# Side-chain replacements in a nanobody against BglJ

A phenylalanine stands in a loop just beyond a helix of BglJ, a DNA-binding transcriptional activator. With nearby leucines and a methionine, it forms a nonpolar patch bordered by polar and charged residues, and the nanobody studied here is modelled against this site. All structures and binding outcomes are computed, not measured.

Target sequence: MENRIAKGNVALIEKCVMSSIGMKSLFDAFPDCQYKLHIFPTQSAFQKAMLSTPFSVVIFSLSAMREDRRMGLAYLAELAVNFPRVRRLVIADDDAEARLIDSLSPSPLDGVLSKASSLAQFAGKALFIIEQ

Starting nanobody: QVQLQESGGGLVQAGGSLRLSCAVSGSSISDMLMGWYRQAPGKQREFVASITTGGSTDYRDSVKGRFTISRDNAKNTVYLQMNSLKPEDTAVYYCNALKASGTAPKPFISYWGQGTQVTVSS

Computed backbone of the complex, before any changes:
């Protein structure tokens, strides 16, 4: 049996190089992690990848969403329509922004993470959301 | 423009098999995510199966093991082999093609066929 099902694919849409390195380091710190991280700095690269790679989770940085207003909540809702089995998360810059986004109703998101969290809190929340 | 034409539907007894075809014209399916959906009377359209550009497949739980999606890029055609059919599989089956738009707010362009009727009698 292939090992492919044992490793899920996670997409991160993130323009900031330092945030991308941080997230990659987080994934590398979990040697038992069943998820493979794919980082996309542009929405065009991400859209193409969605047609070729079966992602379990897509994660959008709030800063990338703000820089490209076309990647707002309407964009996330379109992903939910086309890929209803893929979980959608946002990484907010701080806890206040995370709480604002988390309060949206109705929401096209399965969860919100905050860059202001400790590494342990971030990892714990991410795994909890992904594993639901 | 891009057109999807389903065929292969019909009436079949429970336990039987059918093979649906979706012929695509106007563009190559090589860069498209292809899928099958179905809609029974009085119900919402529901996902049945999909196949990525690289050949990875996904299935609705209720059809897993009975249905097989495949693609033939050379013939620009997608298939749904349906085995061990049940009356619950009775629906209009629609072919779907999803292409990256390269733009937002609408990241994907979706094309639909007109559907083919599958009726499974007991």
């Amino acid at each position: 049996m292939e090992n492919r099902i044992a490793k899920g694919n996670v997409a991160l849409i993130e323009k900031c190089v330092m945030s991308s390195i941080g997230m990659k380091s987080l994934f590398d710190a979990f040697p038992d992690c069943q998820y493979k991280l794919h980082i996309f700095p542009t929405q065009s690269a991400f859209q193409k990848a969605m047609l070729s790679t079966p992602f379990s989770v897509v994660i959008f940085s709030l800063s990338a969403m703000r820089e490209d207003r076309r990647m707002g909540l309407a964009y996330l809702a379109e992903l939910a329509v086309n890929f209803p089995r893929v979980r959608r998360l946002v990484i907010a810059d701080d806890d206040a922004e995370a709480r604002l986004i988390d309060s949206l109703s109705p929401s096209p998101l399965d969860g919100v993470l905050s860059k202001a969290s400790s590494l342990a809190q971030f990892a714990g929340k991410a795994l909890f959301i992904i594993e639901q | 423009q891009v057109q999807l034409q389903e065929s292969g539907g019909g009436l079949v007894q429970a336990g039987g098999s059918l093979r649906l075809s979706c012929a695509v014209s106007g563009s190559s399916i090589s860069d498209m995510l292809m899928g099958w959906y179905r809609q029974a009377p009085g119900k919402q359209r529901e996902f049945v199966a999909s196949i990525t550009t690289g050949g990875s497949t996904d299935y609705r739980d209720s059809v897993k093991g009975r249905f097989t999606i495949s693609r033939d890029n050379a013939k620009n055609t997608v298939y749904l082999q349906m085995n061990s059919l049940k009356p619950e599989d009775t629906a209009v089956y629609y072919c779907n093609a999803l292409k990256a738009s390269g733009t937002a707010p609408k990241p994907f362009i979706s094309y639909w066929g007109q559907g083919t009727q599958v009726t499974v009698s007991s």

Numbering runs sequentially along each chain, without an antibody scheme. Every replacement is in the binder, and each step is compared with the best design so far.

## Step 1: F108N

F108, in CDR3, rests against target Q47, M50, L51, L79 and F83. Engineered into the starting design, F108N greatly loosens predicted binding and is dropped. No reliable pose emerges, probably because a small polar amide cannot cover this largely nonpolar surface.

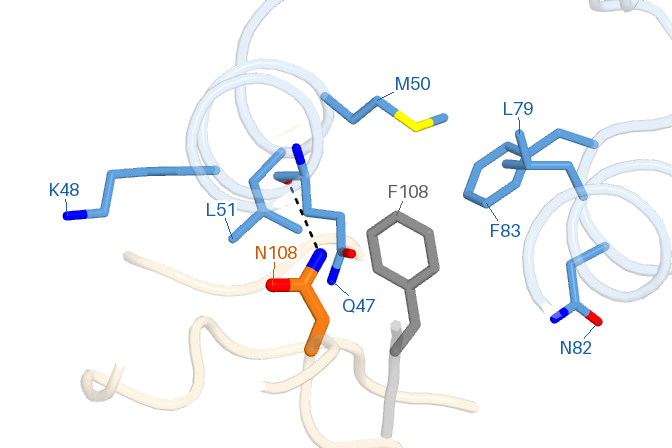
F108N beside target M50, L51, L79 and F83, with the old side chain gray, the new one orange and target residues blue. These views use one predicted model apiece and draw its polar contacts as dashes; the text goes by what most predictions agree on, which may be fewer bonds.

## Step 2: G102E

G102, in CDR3, only grazes target Q43 and Q47. With G102E, predicted binding moves upward, and the replacement is kept. The glutamate makes no lasting contact, but binder S101 gains a backbone hydrogen bond to target Q47 and binder P107 reaches target L79. Replacing a flexible glycine may help settle the loop.

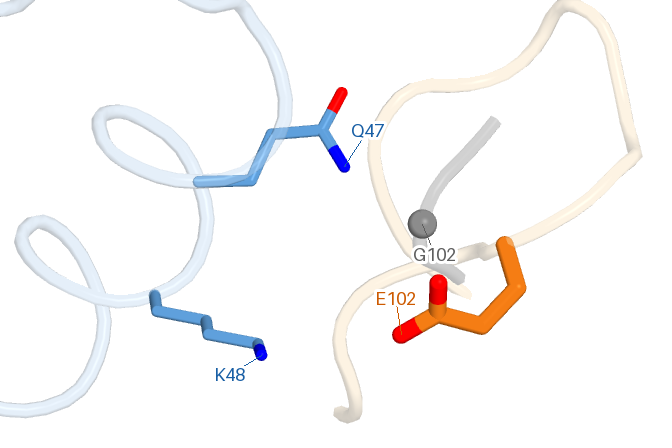
G102E with target Q47 and K48.

## Step 3: L33M, G54F and L98F

L33 (CDR1) and L98 (CDR3) both touch target L51 and F83, L98 also meets N82, and G54 (CDR2) brushes target S52. The predicted consequence is much weaker binding, so the set is discarded. M33 keeps its partners and F54 leans on target S52, but F98 retains only N82. Its ring may fit poorly, though no replacement is tested alone.

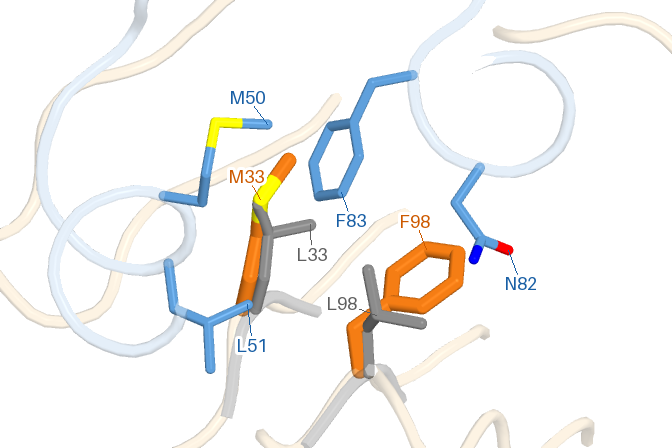
L98F and L33M with target L51, N82 and F83.

## Step 4: F108M

F108 now touches target N82 as well as Q47, M50, L51, L79 and F83. Introducing F108M sharply loosens modelled binding, and phenylalanine stays. The complex has no dependable pose. Methionine is nonpolar, so the site seems to need more than hydrophobicity, perhaps a broad, rigid ring.

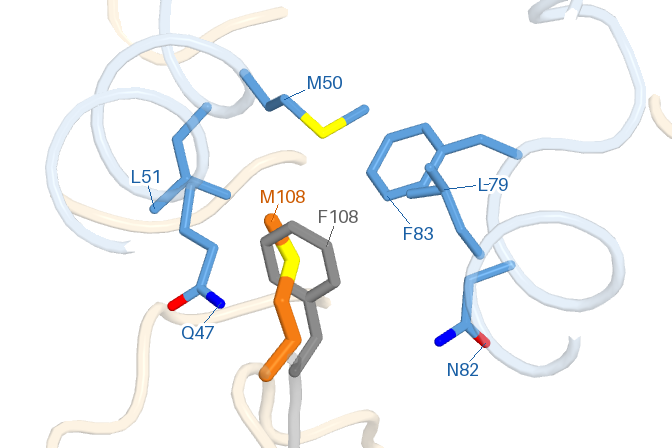
F108M with target M50, L51, L79 and F83.

## Step 5: D58E

D58, in CDR2, forms a salt bridge with target R85. Predicted binding moves in neither direction with D58E, which is not adopted. Glutamate keeps the bridge and also touches target P54, suggesting that either acid can reach the flexible arginine.

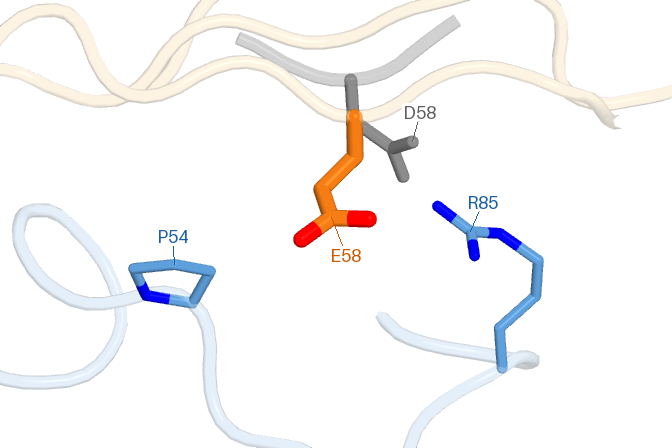
D58E with target P54 and R85.

## Step 6: F108W

F108 lies across the patch formed by target M50, L51, L79 and F83. The computed consequence of F108W is stronger binding, and it is carried forward. Tryptophan keeps those partners, adds target F46 and Y75, and hydrogen-bonds to the backbone of target Q47. Its larger ring probably covers the patch more fully while supplying an NH donor that phenylalanine lacks. Elsewhere, binder Y59 gains a backbone hydrogen bond to target R85.

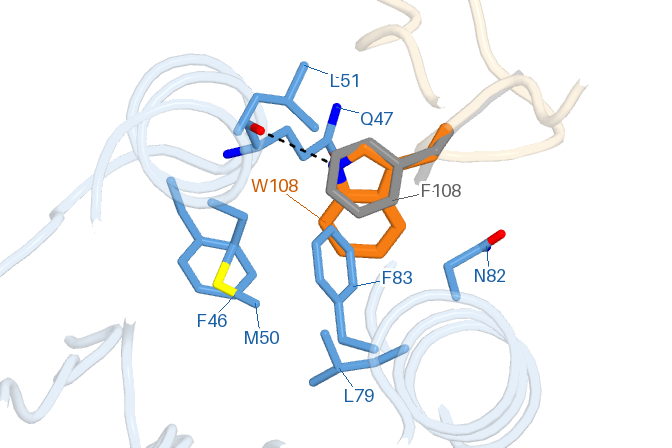
F108W with target F46, Q47, M50, L51, L79 and F83.

## Step 7: S101A

S101, in CDR3, makes a backbone hydrogen bond to target Q47. Built into the best design so far, S101A preserves predicted binding and is not retained. Alanine has no persistent contact, so the bond appears dispensable.

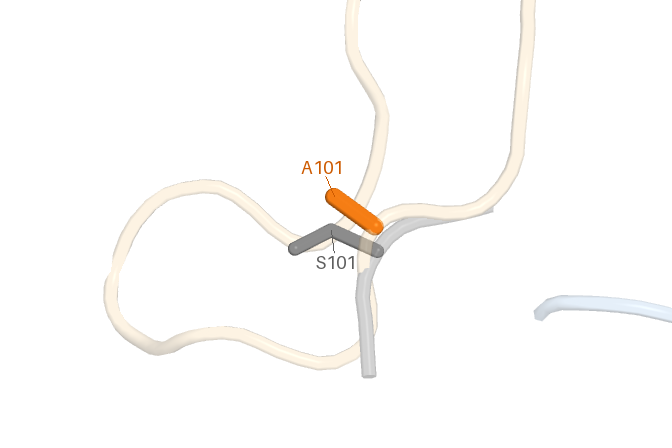
Close-up of S101A.

## Step 8: D58Q, P107N and W108M

D58 pairs with target R85, P107 in CDR3 touches target Q47, Y75 and E78, and W108 covers the nonpolar patch. Predicted binding falls steeply, and the set is rejected. The pose shifts: Q58 loses the salt bridge, N107 hydrogen-bonds to target S44, and M108 reaches only target Q47 and L51. Losing the ring is a plausible cause, given step 4, but all the replacements may contribute.

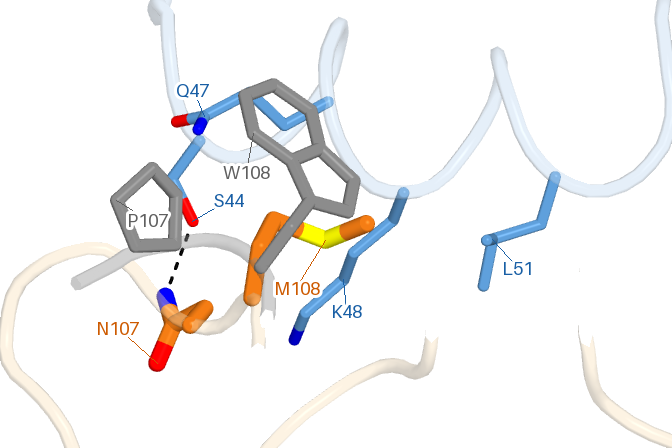
W108M and P107N with target S44, Q47 and L51, the old binder laid onto the new pose.

## Step 9: T52Q, T53I and A104Q

In CDR2, binder T52 touches target S52, and binder T53 shares a backbone hydrogen bond with target L51. A104, in CDR3, meets target R70. The expected consequence is weaker binding, and the set is not kept. Q52 adds hydrogen bonds to the backbone of target S52 and T53, and I53 keeps its bond. However, Q104 loses R70, and binder W108 loses target Y75. The CDR3 losses may outweigh the CDR2 gains.

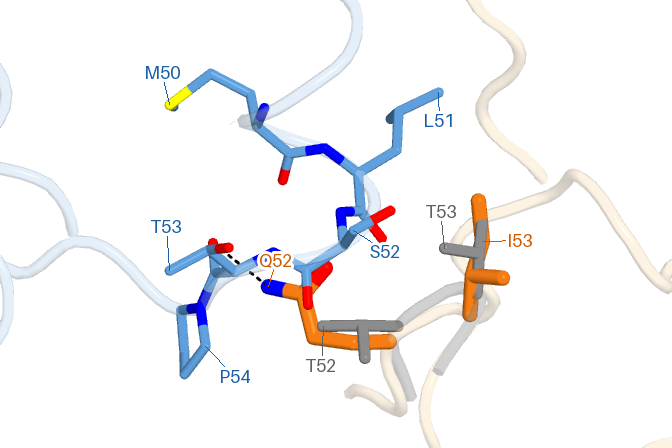
T52Q and T53I with target L51, S52, T53 and P54.

## Step 10: Y59W, L98N and P107D

The backbone of Y59, in CDR2, bonds to target R85. L98 touches target L51, N82 and F83, and P107 touches target Q47, Y75 and E78. Together these replacements greatly loosen predicted binding and are abandoned. W59 keeps its bond, N98 merely skims L51, and D107 trades Y75 and E78 for a hydrogen bond to target Q43. Lost nonpolar packing, or an acid near target E78, could be responsible.

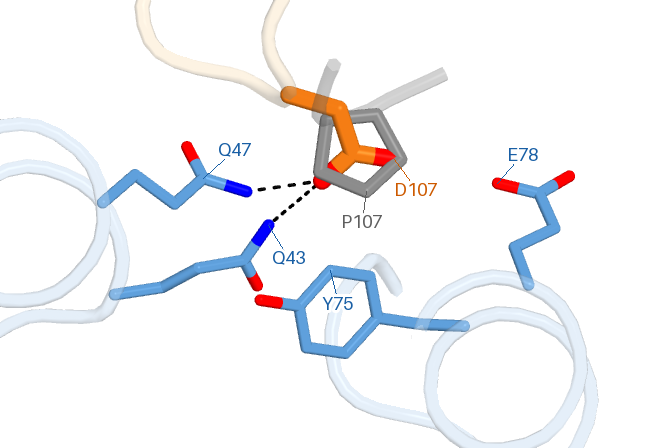
P107D with target Q43, Q47, Y75 and E78.

## Step 11: L33M, Y59R and L98M

L33 touches target L51, Y59 bonds to target R85, and L98 meets target L51, N82 and F83. Modelled binding stays level, so the design is unchanged. M33 adds target F83, M98 keeps the leucine's partners, and R59 scarcely reaches R85. Flexible nonpolar chains seem acceptable at 33 and 98, although gains and losses could be cancelling.

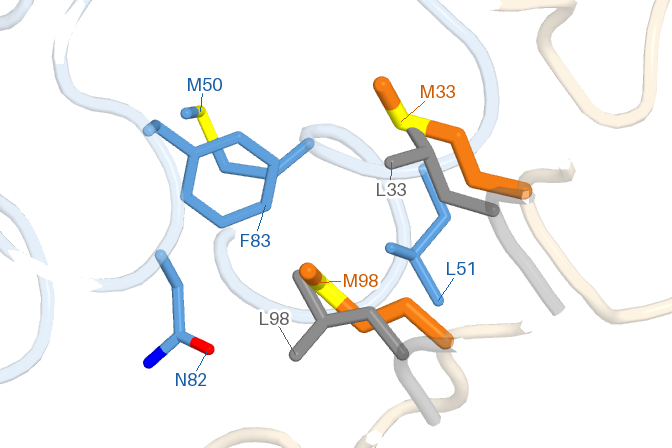
L98M and L33M with target L51, N82 and F83.

## Step 12: T52E

Binder T52 sits against target S52. The predicted consequence of T52E is far weaker binding, and threonine stays. Glutamate spreads across target L51, S52, T53 and P54, while binder S56 loses target P54 and binder Y59 loses its bond to target R85. A long side chain may displace the rest of CDR2, which would also fit the glutamine in step 9, and partly burying a charge could add to the cost.

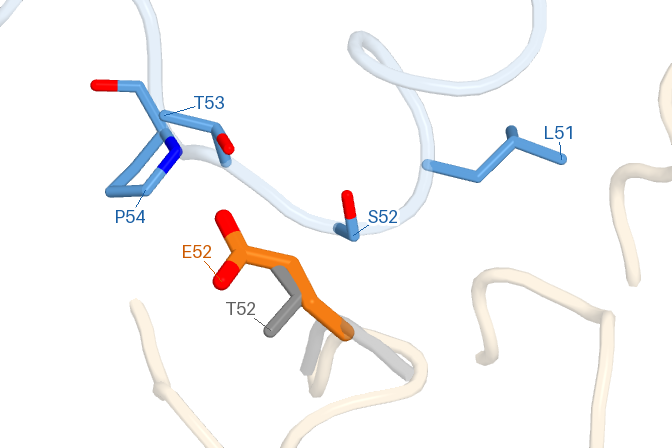
T52E with target L51, S52, T53 and P54.

## Step 13: L33Y, L98I and P105E

L33 touches target L51, L98 touches target L51, N82 and F83, and P105 in CDR3 has no stable partner. Engineered into the best design so far, the set tightens predicted binding and is carried forward. Y33 spans target L51 and F83, I98 keeps N82 and F83, and E105 forms a salt bridge with target R70. Aromatic packing and the new charge pair may both help, but their contributions cannot be separated.

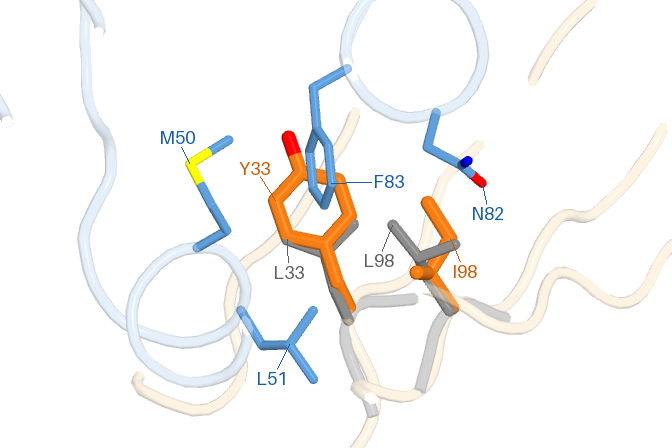
L98I and L33Y with target L51, N82 and F83.

## Step 14: Y59D

Y59 hydrogen-bonds to target R85 through its backbone. With Y59D, computed binding holds steady, and tyrosine is retained. Aspartate makes the same bond, as tryptophan does in step 10, so this contact apparently needs no particular side chain.

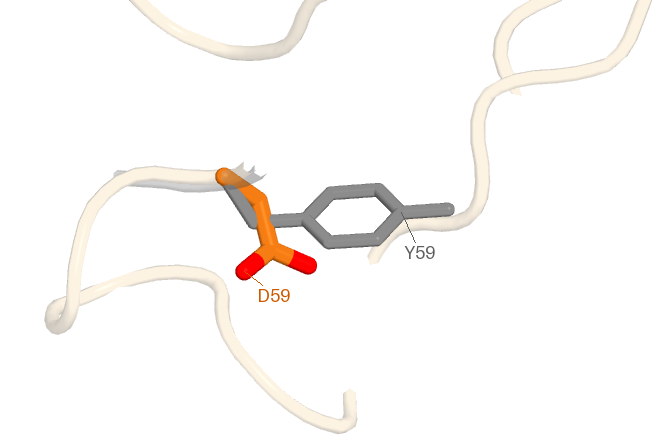
Close-up of Y59D.

## Step 15: S101V, T103S and W108L

S101 and T103, in CDR3, make backbone hydrogen bonds to target Q47, while W108 covers the patch. The modelled consequence is weakened binding, and the set is dropped. V101 and S103 have no lasting contacts, and L108 touches only target Q47. The missing ring is the likeliest explanation, in line with earlier steps, although it is not isolated here.

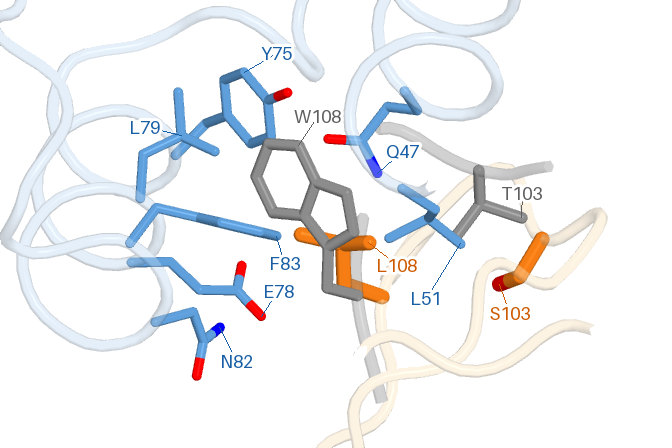
W108L and T103S with target Q47, L51, Y75, L79 and F83.

## Step 16: S101E

The backbone of S101 bonds to target Q47. Placed in the best design so far, S101E preserves predicted binding and is not adopted. Glutamate only brushes Q47, and binder T103 loses its bond there, while binder E102 gains one to target S44. This stretch of loop seems able to exchange polar contacts at little cost.

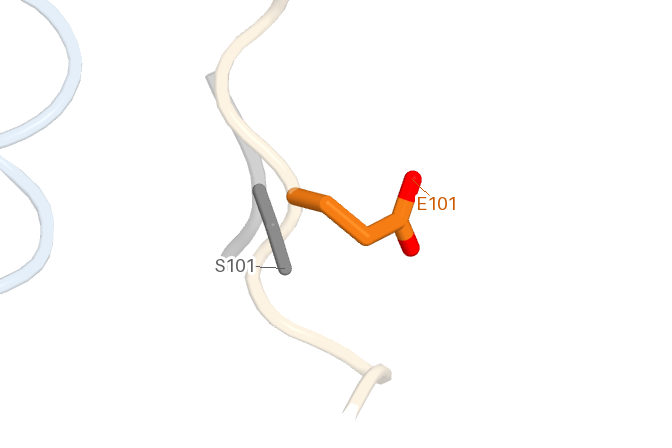
Close-up of S101E.

## L33Y, L98I, G102E, P105E and F108W together

The best design overall comes from step 13. It is predicted to bind far better than the starting nanobody, with a confidently modelled interface.

Final sequence: QVQLQESGGGLVQAGGSLRLSCAVSGSSISDMYMGWYRQAPGKQREFVASITTGGSTDYRDSVKGRFTISRDNAKNTVYLQMNSLKPEDTAVYYCNAIKASETAEKPWISYWGQGTQVTVSS

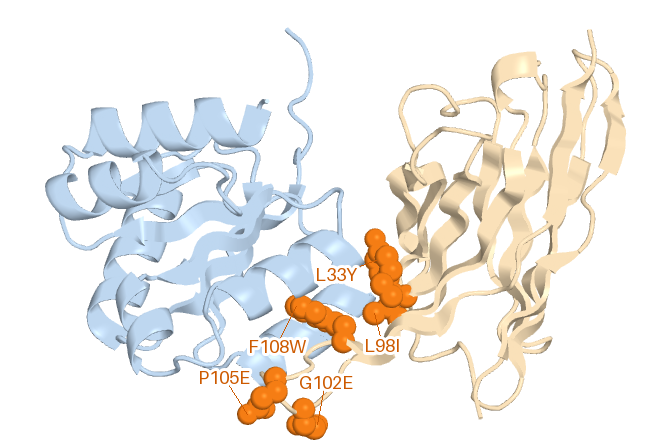
The final complex, with the target pale blue, the binder pale orange and side chains that differ from the start as orange spheres.

The predictions favor, above all, a large aromatic residue at binder position 108. Tryptophan does best, covering target F46, M50, Y75, L79 and F83 and bonding to the backbone of Q47. Beside it, they favor hydrophobic packing against target L51 and F83, supplied by binder Y33 and I98, and they retain binder P107 against target Y75 and E78.

Around this core, the favored design places acids at binder 58 and 105, opposite target R85 and R70, although the value of neither bridge is isolated. Binder T53 bonds to target L51 through its backbone, and glutamate is preferred to glycine at binder 102, probably for loop shape. Binder positions 59 and 101 tolerate varied side chains.

The predictions argue against a non-aromatic residue at binder 108 and a long side chain, especially glutamate, at binder 52. Less certainly, since the evidence comes from combined replacements, they disfavor phenylalanine or asparagine at binder 98 and asparagine or aspartate at binder 107.